# Editing a minibinder against a bacterial nucleotidyltransferase

Our target is a bacterial nucleotidyltransferase: MIIDITPLEKAVARLREGLIRYQQDTADTQIRDGLIQRFEFTYELSHKLLRRWLAATAASPDAIHALTFQDLIRVGNEQGLLRGDWTAWRSYREMRARTSHTYDEDTALQVVAGIPAFLNEAEYLYGKLAERLR

Our starting minibinder is: QKKKEELEKLIKKFLKELDGADEEEFRKLFNKFLEEIFEVDDDDGEDELFLEFFELFEEKFEKLWKKYRKKKKKKQ

A model of the two together, with the target as the first chain:
């Protein structure tokens, strides 16, 4: 295998576990902060693997590496790797940027509110990459 | 292989800095870790190291929050 997606599988599983724990005790700020950290890690890994996969399978890898984030999402969506379009992924990027400010209660709650949708996207991406590697 | 050794050194340094960190310092260190790790490496084999480190980070974070909650309860 040229690209190892096992770390994404594990990160997605842990993100789901964190969401389930949070939903059982939404007042626990330790559980909430841990959930946000799992989102951060899974987001970065998802973005990294998407770019690496598209570059590894493209006629011009340099063209893929030069893409803006928005164009990377467009290409990924066109190839069936992403469930969400740019509107969805723009919101996930905004969530990721807000994680620097989750010491603020309202900011932390805004990020957490978007995590279920992001989790579904990360699971979708993993599943599509796994299908392509079979 | 050189990048793997560089990442292992960065991870060890980062784990050491987490000792004694408070809640705000933990958040800053975690964000710094993500920034430095994903900037330095894009090789396949390193993602397992990052996941392993993240699990160790979570363990240290849980211990810190146990102390923090105890301290906050005392003040209330």
């Amino acid at each position: 295998m040229i690209i190892d997606i096992t770390p994404l599988e594990k990160a997605v599983a842990r993100l789901r576990e964190g969401l389930i724990r949070y939903q059982q005790d939404t007042a626990d700020t330790q559980i909430r902060d841990g959930l946000i950290q799992r989102f951060e890690f899974t987001y970065e890994l998802s973005h990294k693997l998407l770019r690496r996969w598209l570059a590894a399978t493209a006629a011009s890898p340099d063209a893929i590496h030069a893409l803006t984030f928005q164009d990377l999402i467009r290409v990924g969506n066109e190839q069936g790797l992403l469930r969400g379009d740019w509107t969805a992924w723009r919101s996930y990027r905004e969530m990721r940027a807000r994680t620097s400010h989750t010491y603020d209660e309202d900011t932390a709650l805004q990020v957490v509110a978007g995590i279920p949708a992001f989790l579904n996207e990360a699971e979708y991406l993993y599943g599509k990459l796994a299908e392509r590697l079979r | 292989q050189k990048k793997k050794e560089e990442l292992e050194k960065l991870i060890k340094k980062f784990l050491k800095e987490l000792d004694g960190a408070d809640e705000e310092e933990f958040r800053k260190l975690f964000n710094k870790f993500l920034e430095e790790i994903f900037e330095v490496d894009d090789d396949d084999g390193e993602d397992e190291l990052f996941l392993e480190f993240f699990e160790l980070f979570e363990e240290k974070f849980e211990k810190l929050w146990k102390k923090y909650r105890k301290k906050k309860k005392k003040k209330q």

Every structure and binding effect here comes from computation, with nothing measured.

## Arginine 27 to lysine, glutamate 62 to isoleucine

We begin with two helix edits, and the modelled interface improves. Lys27 keeps arginine's salt bridge to the target's Asp33 and its contact with Tyr103, while adding contact with Ser100 and a hydrogen bond to Thr102. Ile62 rests against the target's Gln30, which glutamate only grazed. Either edit could be responsible, and both go forward in our new parent, the design to beat.

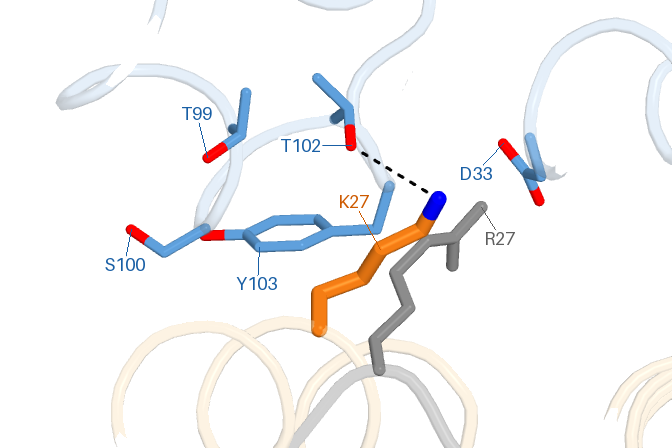
Arginine 27 to lysine near the target's Asp33, Thr102 and Tyr103, with the old side chain gray, the new one orange and target residues blue. Dashes in these pictures mark polar contacts in a single prediction; the text goes by what most predictions agree on, which may be fewer bonds.

## Glutamate 23 to methionine, phenylalanine 38 to methionine

This variant ranks better. Glu23 sat near the target's Asp33, so neutral methionine may relieve repulsion, though it makes no lasting contact. Phe38 lay against the target's Phe41, Glu44, Leu45 and Lys48; flexible Met38 meets His47 and Lys48. The binder's Phe33 and Ile37 now reach the target's Phe41, while Lys27 loses its salt bridge. We keep both methionines, unable to divide the credit.

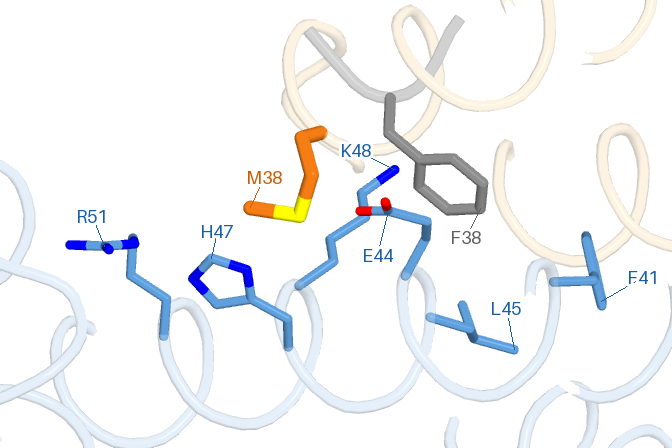
Phenylalanine 38 to methionine, with the target's Phe41, Glu44, Leu45, His47 and Lys48.

## Aspartate 41 to valine, aspartate 43 to serine

With these loop edits, computed binding goes down sharply. Neither aspartate held a steady target contact, whereas Val41 leans on the target's Lys48 and Ser43 brushes it. The binder's Phe33 and Ile37 let go of the target, but Lys27 regains its salt bridge, so contacts offer no clear explanation. Perhaps the aspartates help shape the loop. The parent stays.

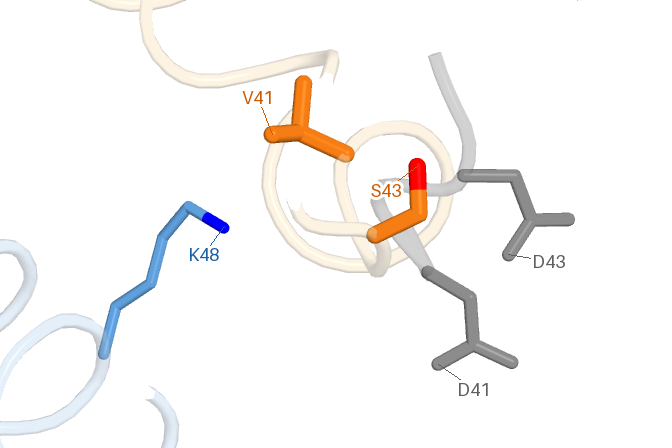
Aspartate 41 to valine and aspartate 43 to serine near the target's Lys48, with the old binder laid onto the new pose.

## Leucine 34 to phenylalanine, aspartate 47 to serine

This pair ranks far worse, and we discard it. In the parent, Leu34 fits against the target's Glu40, Phe41 and Glu44, and Asp47 forms salt bridges with Lys48 and Arg52. The variant cannot be placed reliably on the target. A ring may crowd leucine's space, and serine has no charge to offer.

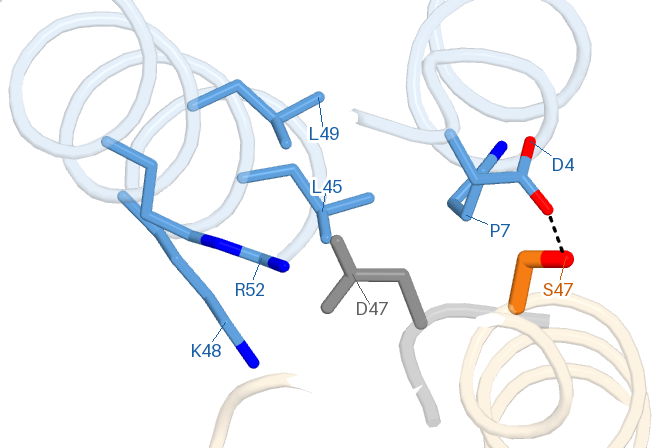
Aspartate 47 to serine, with the target's Pro7, Leu45, Lys48 and Arg52.

## Aspartate 47 to serine, glutamate 58 to leucine

The variant is predicted to bind much more weakly, with no dependable binding position. Asp47 paired with the target's Lys48 and Arg52, and Glu58 with its Arg14 and Arg38. Removing both acids plausibly leaves two positive patches without partners. Ser47 has now appeared in two losses, though never alone. We retain the parent.

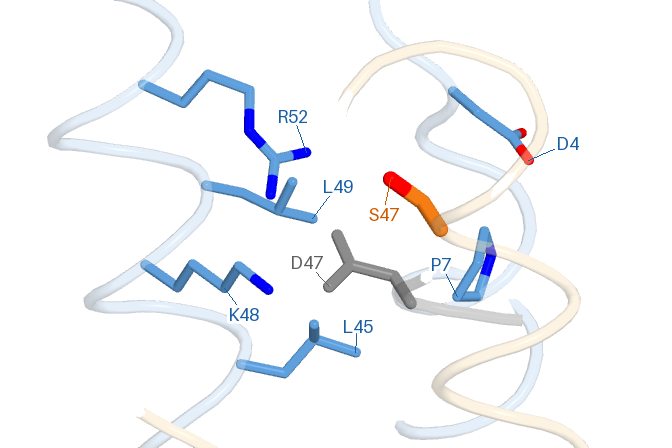
Aspartate 47 to serine near the target's Lys48 and Arg52, with the variant laid onto the parent's pose.

## Glutamate 39 to alanine, arginine 69 to lysine

Here computed binding goes up. Neither old residue touched the target steadily; Lys69 still doesn't, and Ala39 only skims the target's Glu44. Losing a negative charge near that glutamate may help.

Elsewhere, Lys27 recovers its salt bridge to the target's Asp33, Asn31 hydrogen-bonds to Arg96, and Met38 reaches Phe41, while the binder's Phe33 and Ile37 withdraw. The benefit may therefore be indirect. Both edits join the parent.

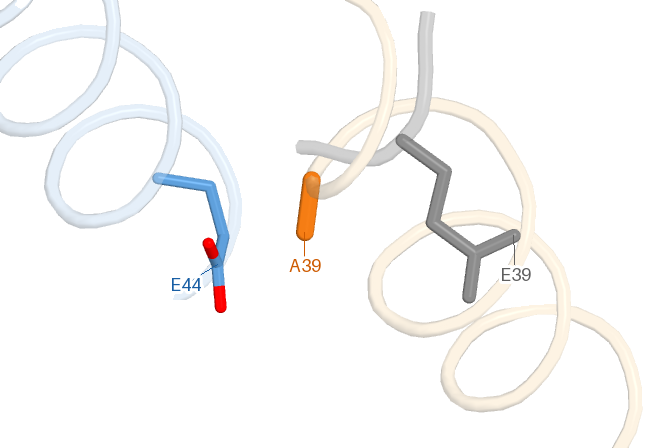
Glutamate 39 to alanine beside the target's Glu44, with the old binder laid onto the new pose.

## Phenylalanine 54 to aspartate, glutamate 55 to leucine

The modelled interface deteriorates badly, leaving the binder's position uncertain. Phe54 covered the target's Gln37, Arg38 and Phe41, while Glu55 hardly reached Arg14. I suspect the lost ring, since a short, charged aspartate cannot supply that broad nonpolar surface, but the edits are not separated. Neither is kept.

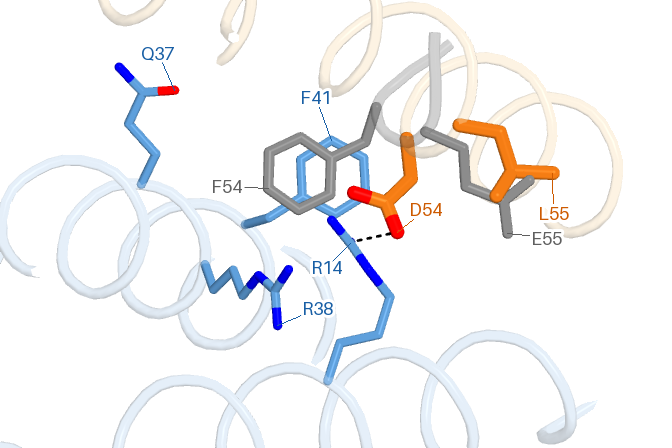
Phenylalanine 54 to aspartate and glutamate 55 to leucine, with the target's Arg14, Gln37, Arg38 and Phe41.

## Phenylalanine 57 to histidine, glutamate 58 to valine

These neighboring edits rank far worse than the parent, which stays. Phe57 lay against the target's Gln37, and Glu58 bridged Arg14 and Arg38. No convincing arrangement emerges for the variant. Histidine is smaller and more polar than phenylalanine, and valine is uncharged and less suited to a helix, so both could contribute.

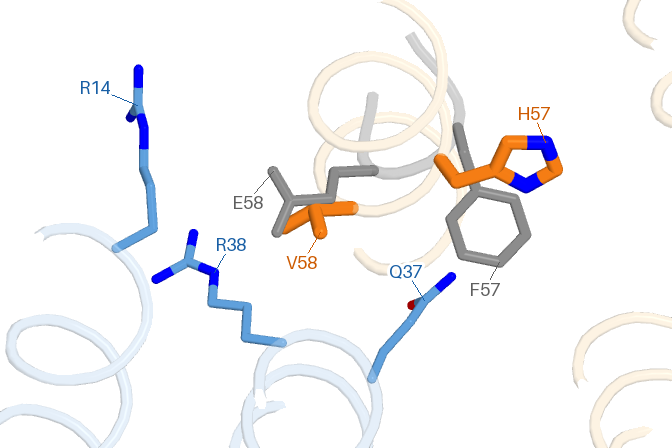
Phenylalanine 57 to histidine and glutamate 58 to valine, with the target's Arg14, Gln37 and Arg38.

## Glutamate 58 to phenylalanine, tryptophan 65 to histidine

Computed binding drops steeply, and we cannot say where this variant sits. Phenylalanine can stack against arginine, but cannot reproduce Glu58's salt bridges to the target's Arg14 and Arg38. Histidine also offers less surface than Trp65 laid against the target's Thr29 and Gln30. We set both aside.

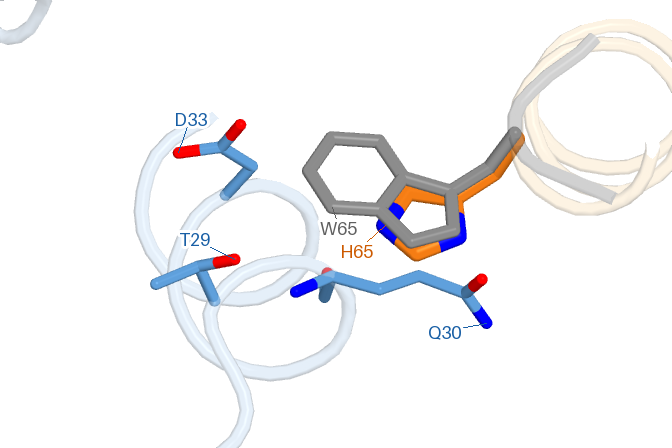
Tryptophan 65 to histidine near the target's Thr29 and Gln30, with the variant laid onto the parent's pose.

## Leucine 34 to glutamine, glutamate 58 to arginine

This combination is predicted to bind far more weakly and finds no trustworthy placement. Glutamine puts a polar group where Leu34 met the target's Glu40 and Phe41. Arginine reverses the charge that faced the target's Arg14 and Arg38, probably turning attraction into repulsion. The parent is unchanged.

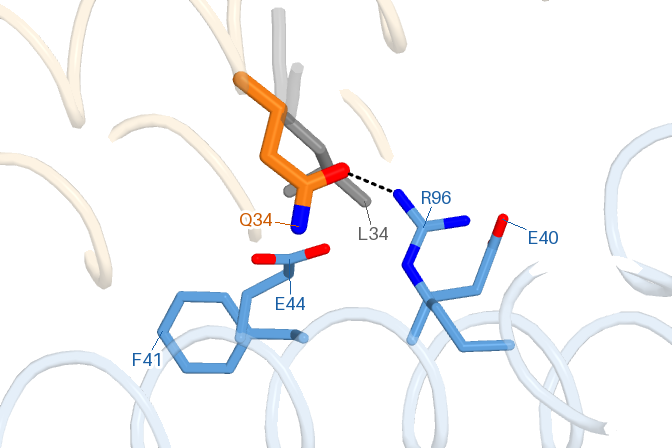
Leucine 34 to glutamine, with the target's Glu40, Phe41 and Glu44.

## Aspartate 41 to tryptophan, tryptophan 65 to glutamine

The variant ranks much worse and is dropped. In this parent, Asp41 makes a salt bridge and a backbone hydrogen bond with the target's Lys48. Trp41 keeps only the hydrogen bond, and lies against Leu45 and Lys48. Meanwhile the binder's Met38 and Asp47 lose that leucine, suggesting the large ring displaces them. Gln65 trades tryptophan's contact with the target's Thr29 and Gln30 for a hydrogen bond to the Gln30 backbone.

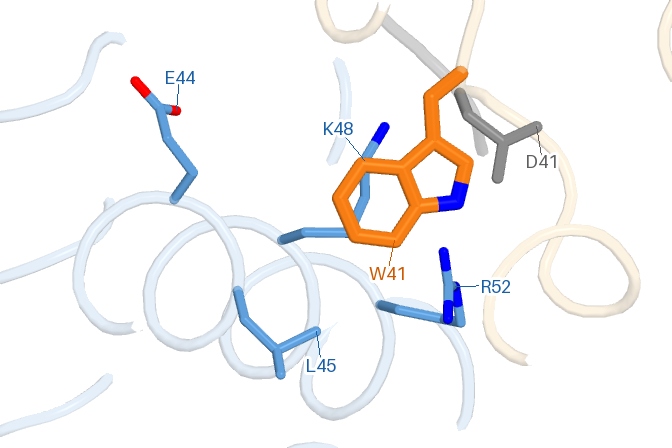
Aspartate 41 to tryptophan, with the target's Leu45, Lys48 and Arg52.

## Lysine 27 to arginine, glutamate 58 to aspartate

Both edits conserve charge, yet the modelled interface deteriorates greatly. Where Lys27 paired with the target's Asp33, Arg27 pairs with Glu40, touches Gln37 and hydrogen-bonds to the Thr99 backbone. Asp58 retains both of glutamate's salt bridges. Farther away, the binder's Met38 loses the target's Phe41 and Leu45. Perhaps the altered side-chain lengths shift the whole binder. We stay with the parent.

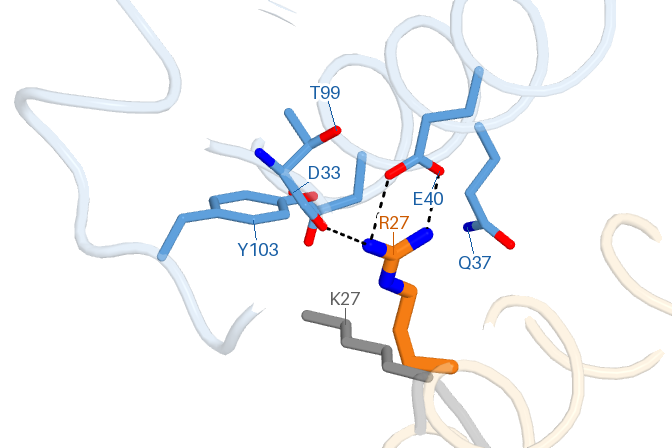
Lysine 27 to arginine, with the target's Asp33, Gln37, Glu40 and Thr99.

## Leucine 34 to histidine, leucine 51 to glutamate

Computed binding falls a long way, with no reliable complex to inspect. Both leucines touched the target's Phe41, with Leu34 also meeting Glu40 and Leu51 meeting Lys10. Glutamate might pair with that lysine, but two polar replacements probably spoil the nonpolar cover around the ring. Neither goes forward.

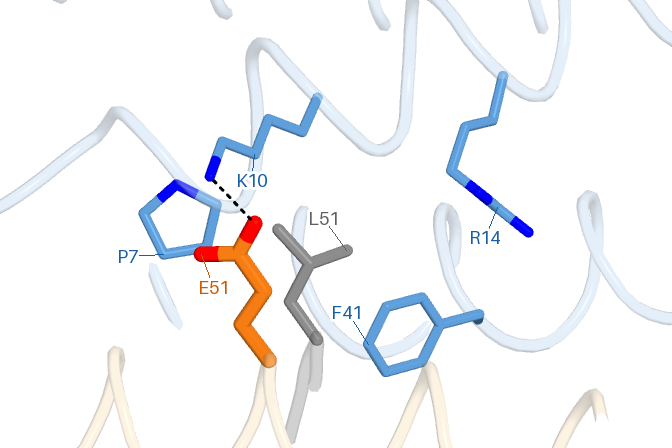
Leucine 51 to glutamate, with the target's Lys10, Arg14 and Phe41.

## Asparagine 31 to serine, phenylalanine 54 to tyrosine

This variant ranks far below the parent, which we keep. Ser31 preserves asparagine's hydrogen bond to the target's Arg96. Tyr54 still contacts the target's Arg38 and Phe41, losing Gln37 but hydrogen-bonding to the Arg38 backbone. The binder's Asp41 also loses its backbone hydrogen bond to Lys48. These modest changes don't explain so large a loss.

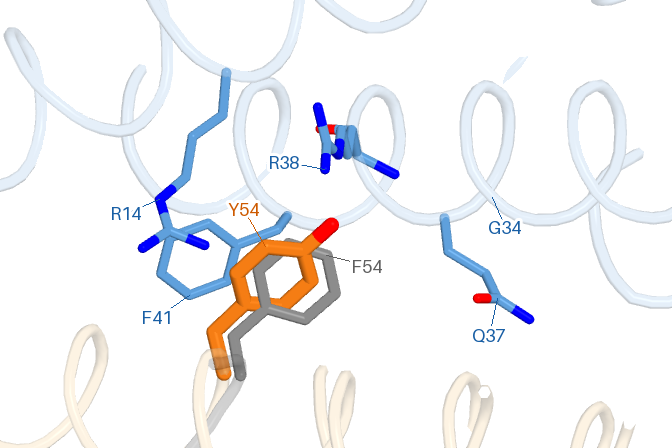
Phenylalanine 54 to tyrosine, with the target's Gln37, Arg38 and Phe41.

## Methionine 38 to aspartate, alanine 39 to lysine

The prediction is much weaker binding, with the placement unresolved. Met38 nestled against the target's Phe41, Glu44 and Leu45, and Ala39 just grazed Glu44. Lysine could complement that glutamate, but Asp38 brings a like charge near it and removes nonpolar bulk, which seems the likelier cost. We drop both.

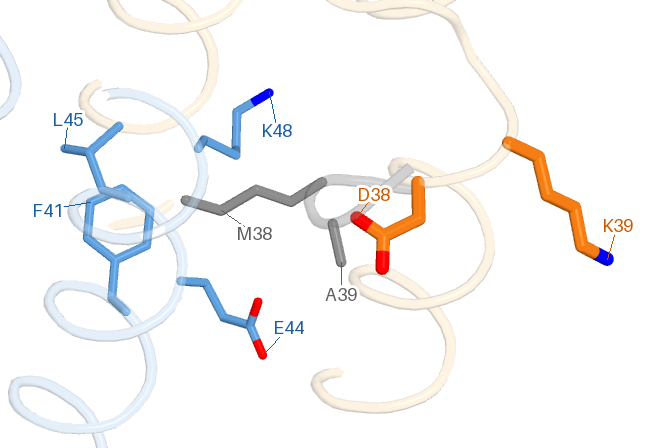
Methionine 38 to aspartate and alanine 39 to lysine near the target's Phe41, Glu44 and Leu45, with the variant laid onto the parent's pose.

## Leucine 34 to asparagine, phenylalanine 61 to isoleucine

The modelled interface deteriorates severely, and no credible binding mode appears. Asparagine is a polar substitute for the leucine that contacted the target's Glu40 and Phe41. Isoleucine lacks the flat ring that Phe61 set against the target's Asp33. Either could loosen the fit, and the parent stands.

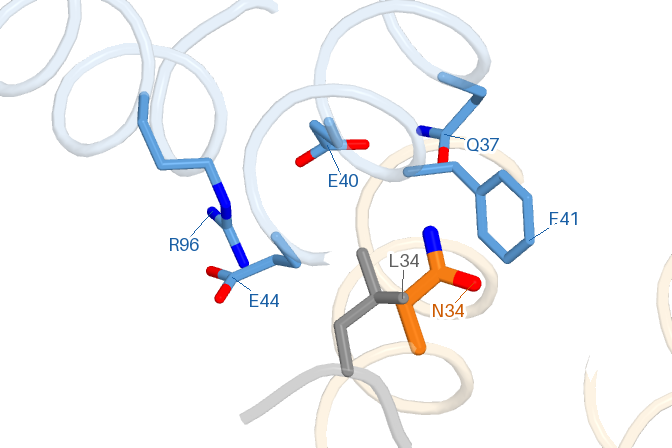
Leucine 34 to asparagine, with the target's Glu40, Phe41 and Glu44.

## Aspartate 41 to glutamine, aspartate 44 to leucine

These loop edits rank far worse and leave the binder without a well-defined position. Asp41 paired with the target's Lys48, and Asp44 rested against Arg52. Neutralizing both plausibly weakens attraction to this positive patch, and may reshape the loop. Neither is adopted.

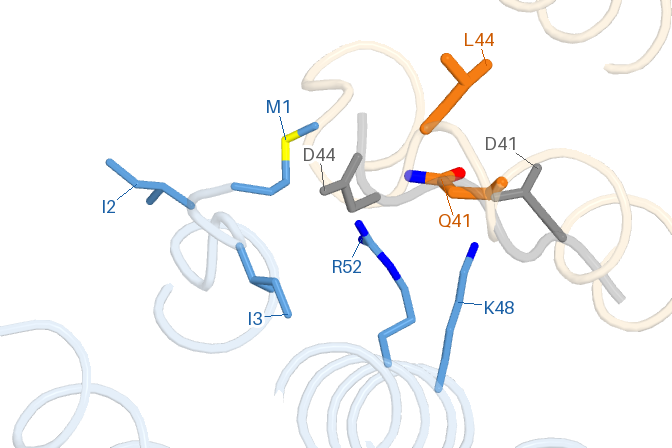
Aspartate 41 to glutamine and aspartate 44 to leucine, with the target's Lys48 and Arg52.

## The design we end with

Our best design carries Met23, Lys27, Met38, Ala39, Ile62 and Lys69. It ranks far better than the start, with a confidently predicted interface.

Its sequence is: QKKKEELEKLIKKFLKELDGADMEEFKKLFNKFLEEIMAVDDDDGEDELFLEFFELFEEKFIKLWKKYKKKKKKKQ

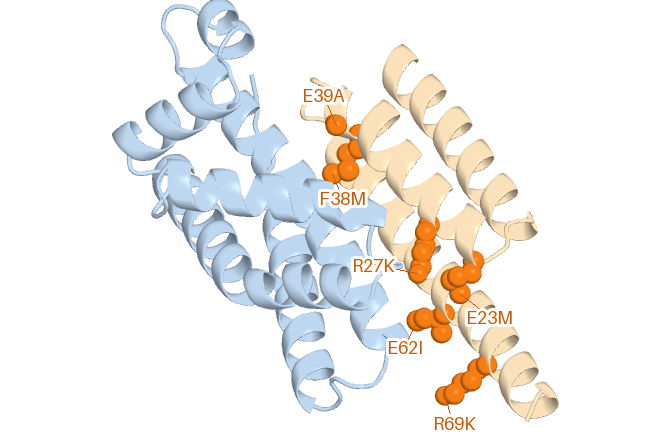
The final complex, with the target pale blue, the binder pale orange and side chains that differ from the start as orange spheres.

## What this target wants

Edits always came in pairs, so these preferences are inferences. The predictions favor nonpolar cover around the target's Phe41, supplied by the binder's Leu34, Met38, Phe50, Leu51 and Phe54. The binder's Phe30, Phe57, Phe61 and Trp65 extend that surface across the target's Gln37, Asp33 and Gln30.

Around this, they favor complementary charge: the binder's Asp41, Asp44 and Asp47 facing the target's Lys48 and Arg52, and Glu58 between Arg14 and Arg38. The binder's Lys27 pairs with the target's Asp33, and its Asn31 hydrogen-bonds to Arg96.

The predictions argue against neutralizing those acids, putting polar groups into the nonpolar center, or shrinking the aromatic side chains. Every variant that replaced Leu34 or Glu58 ranked far worse, even one with Asp58 and both its salt bridges, so the modelled interface seems to need the right shape as well as the right charge.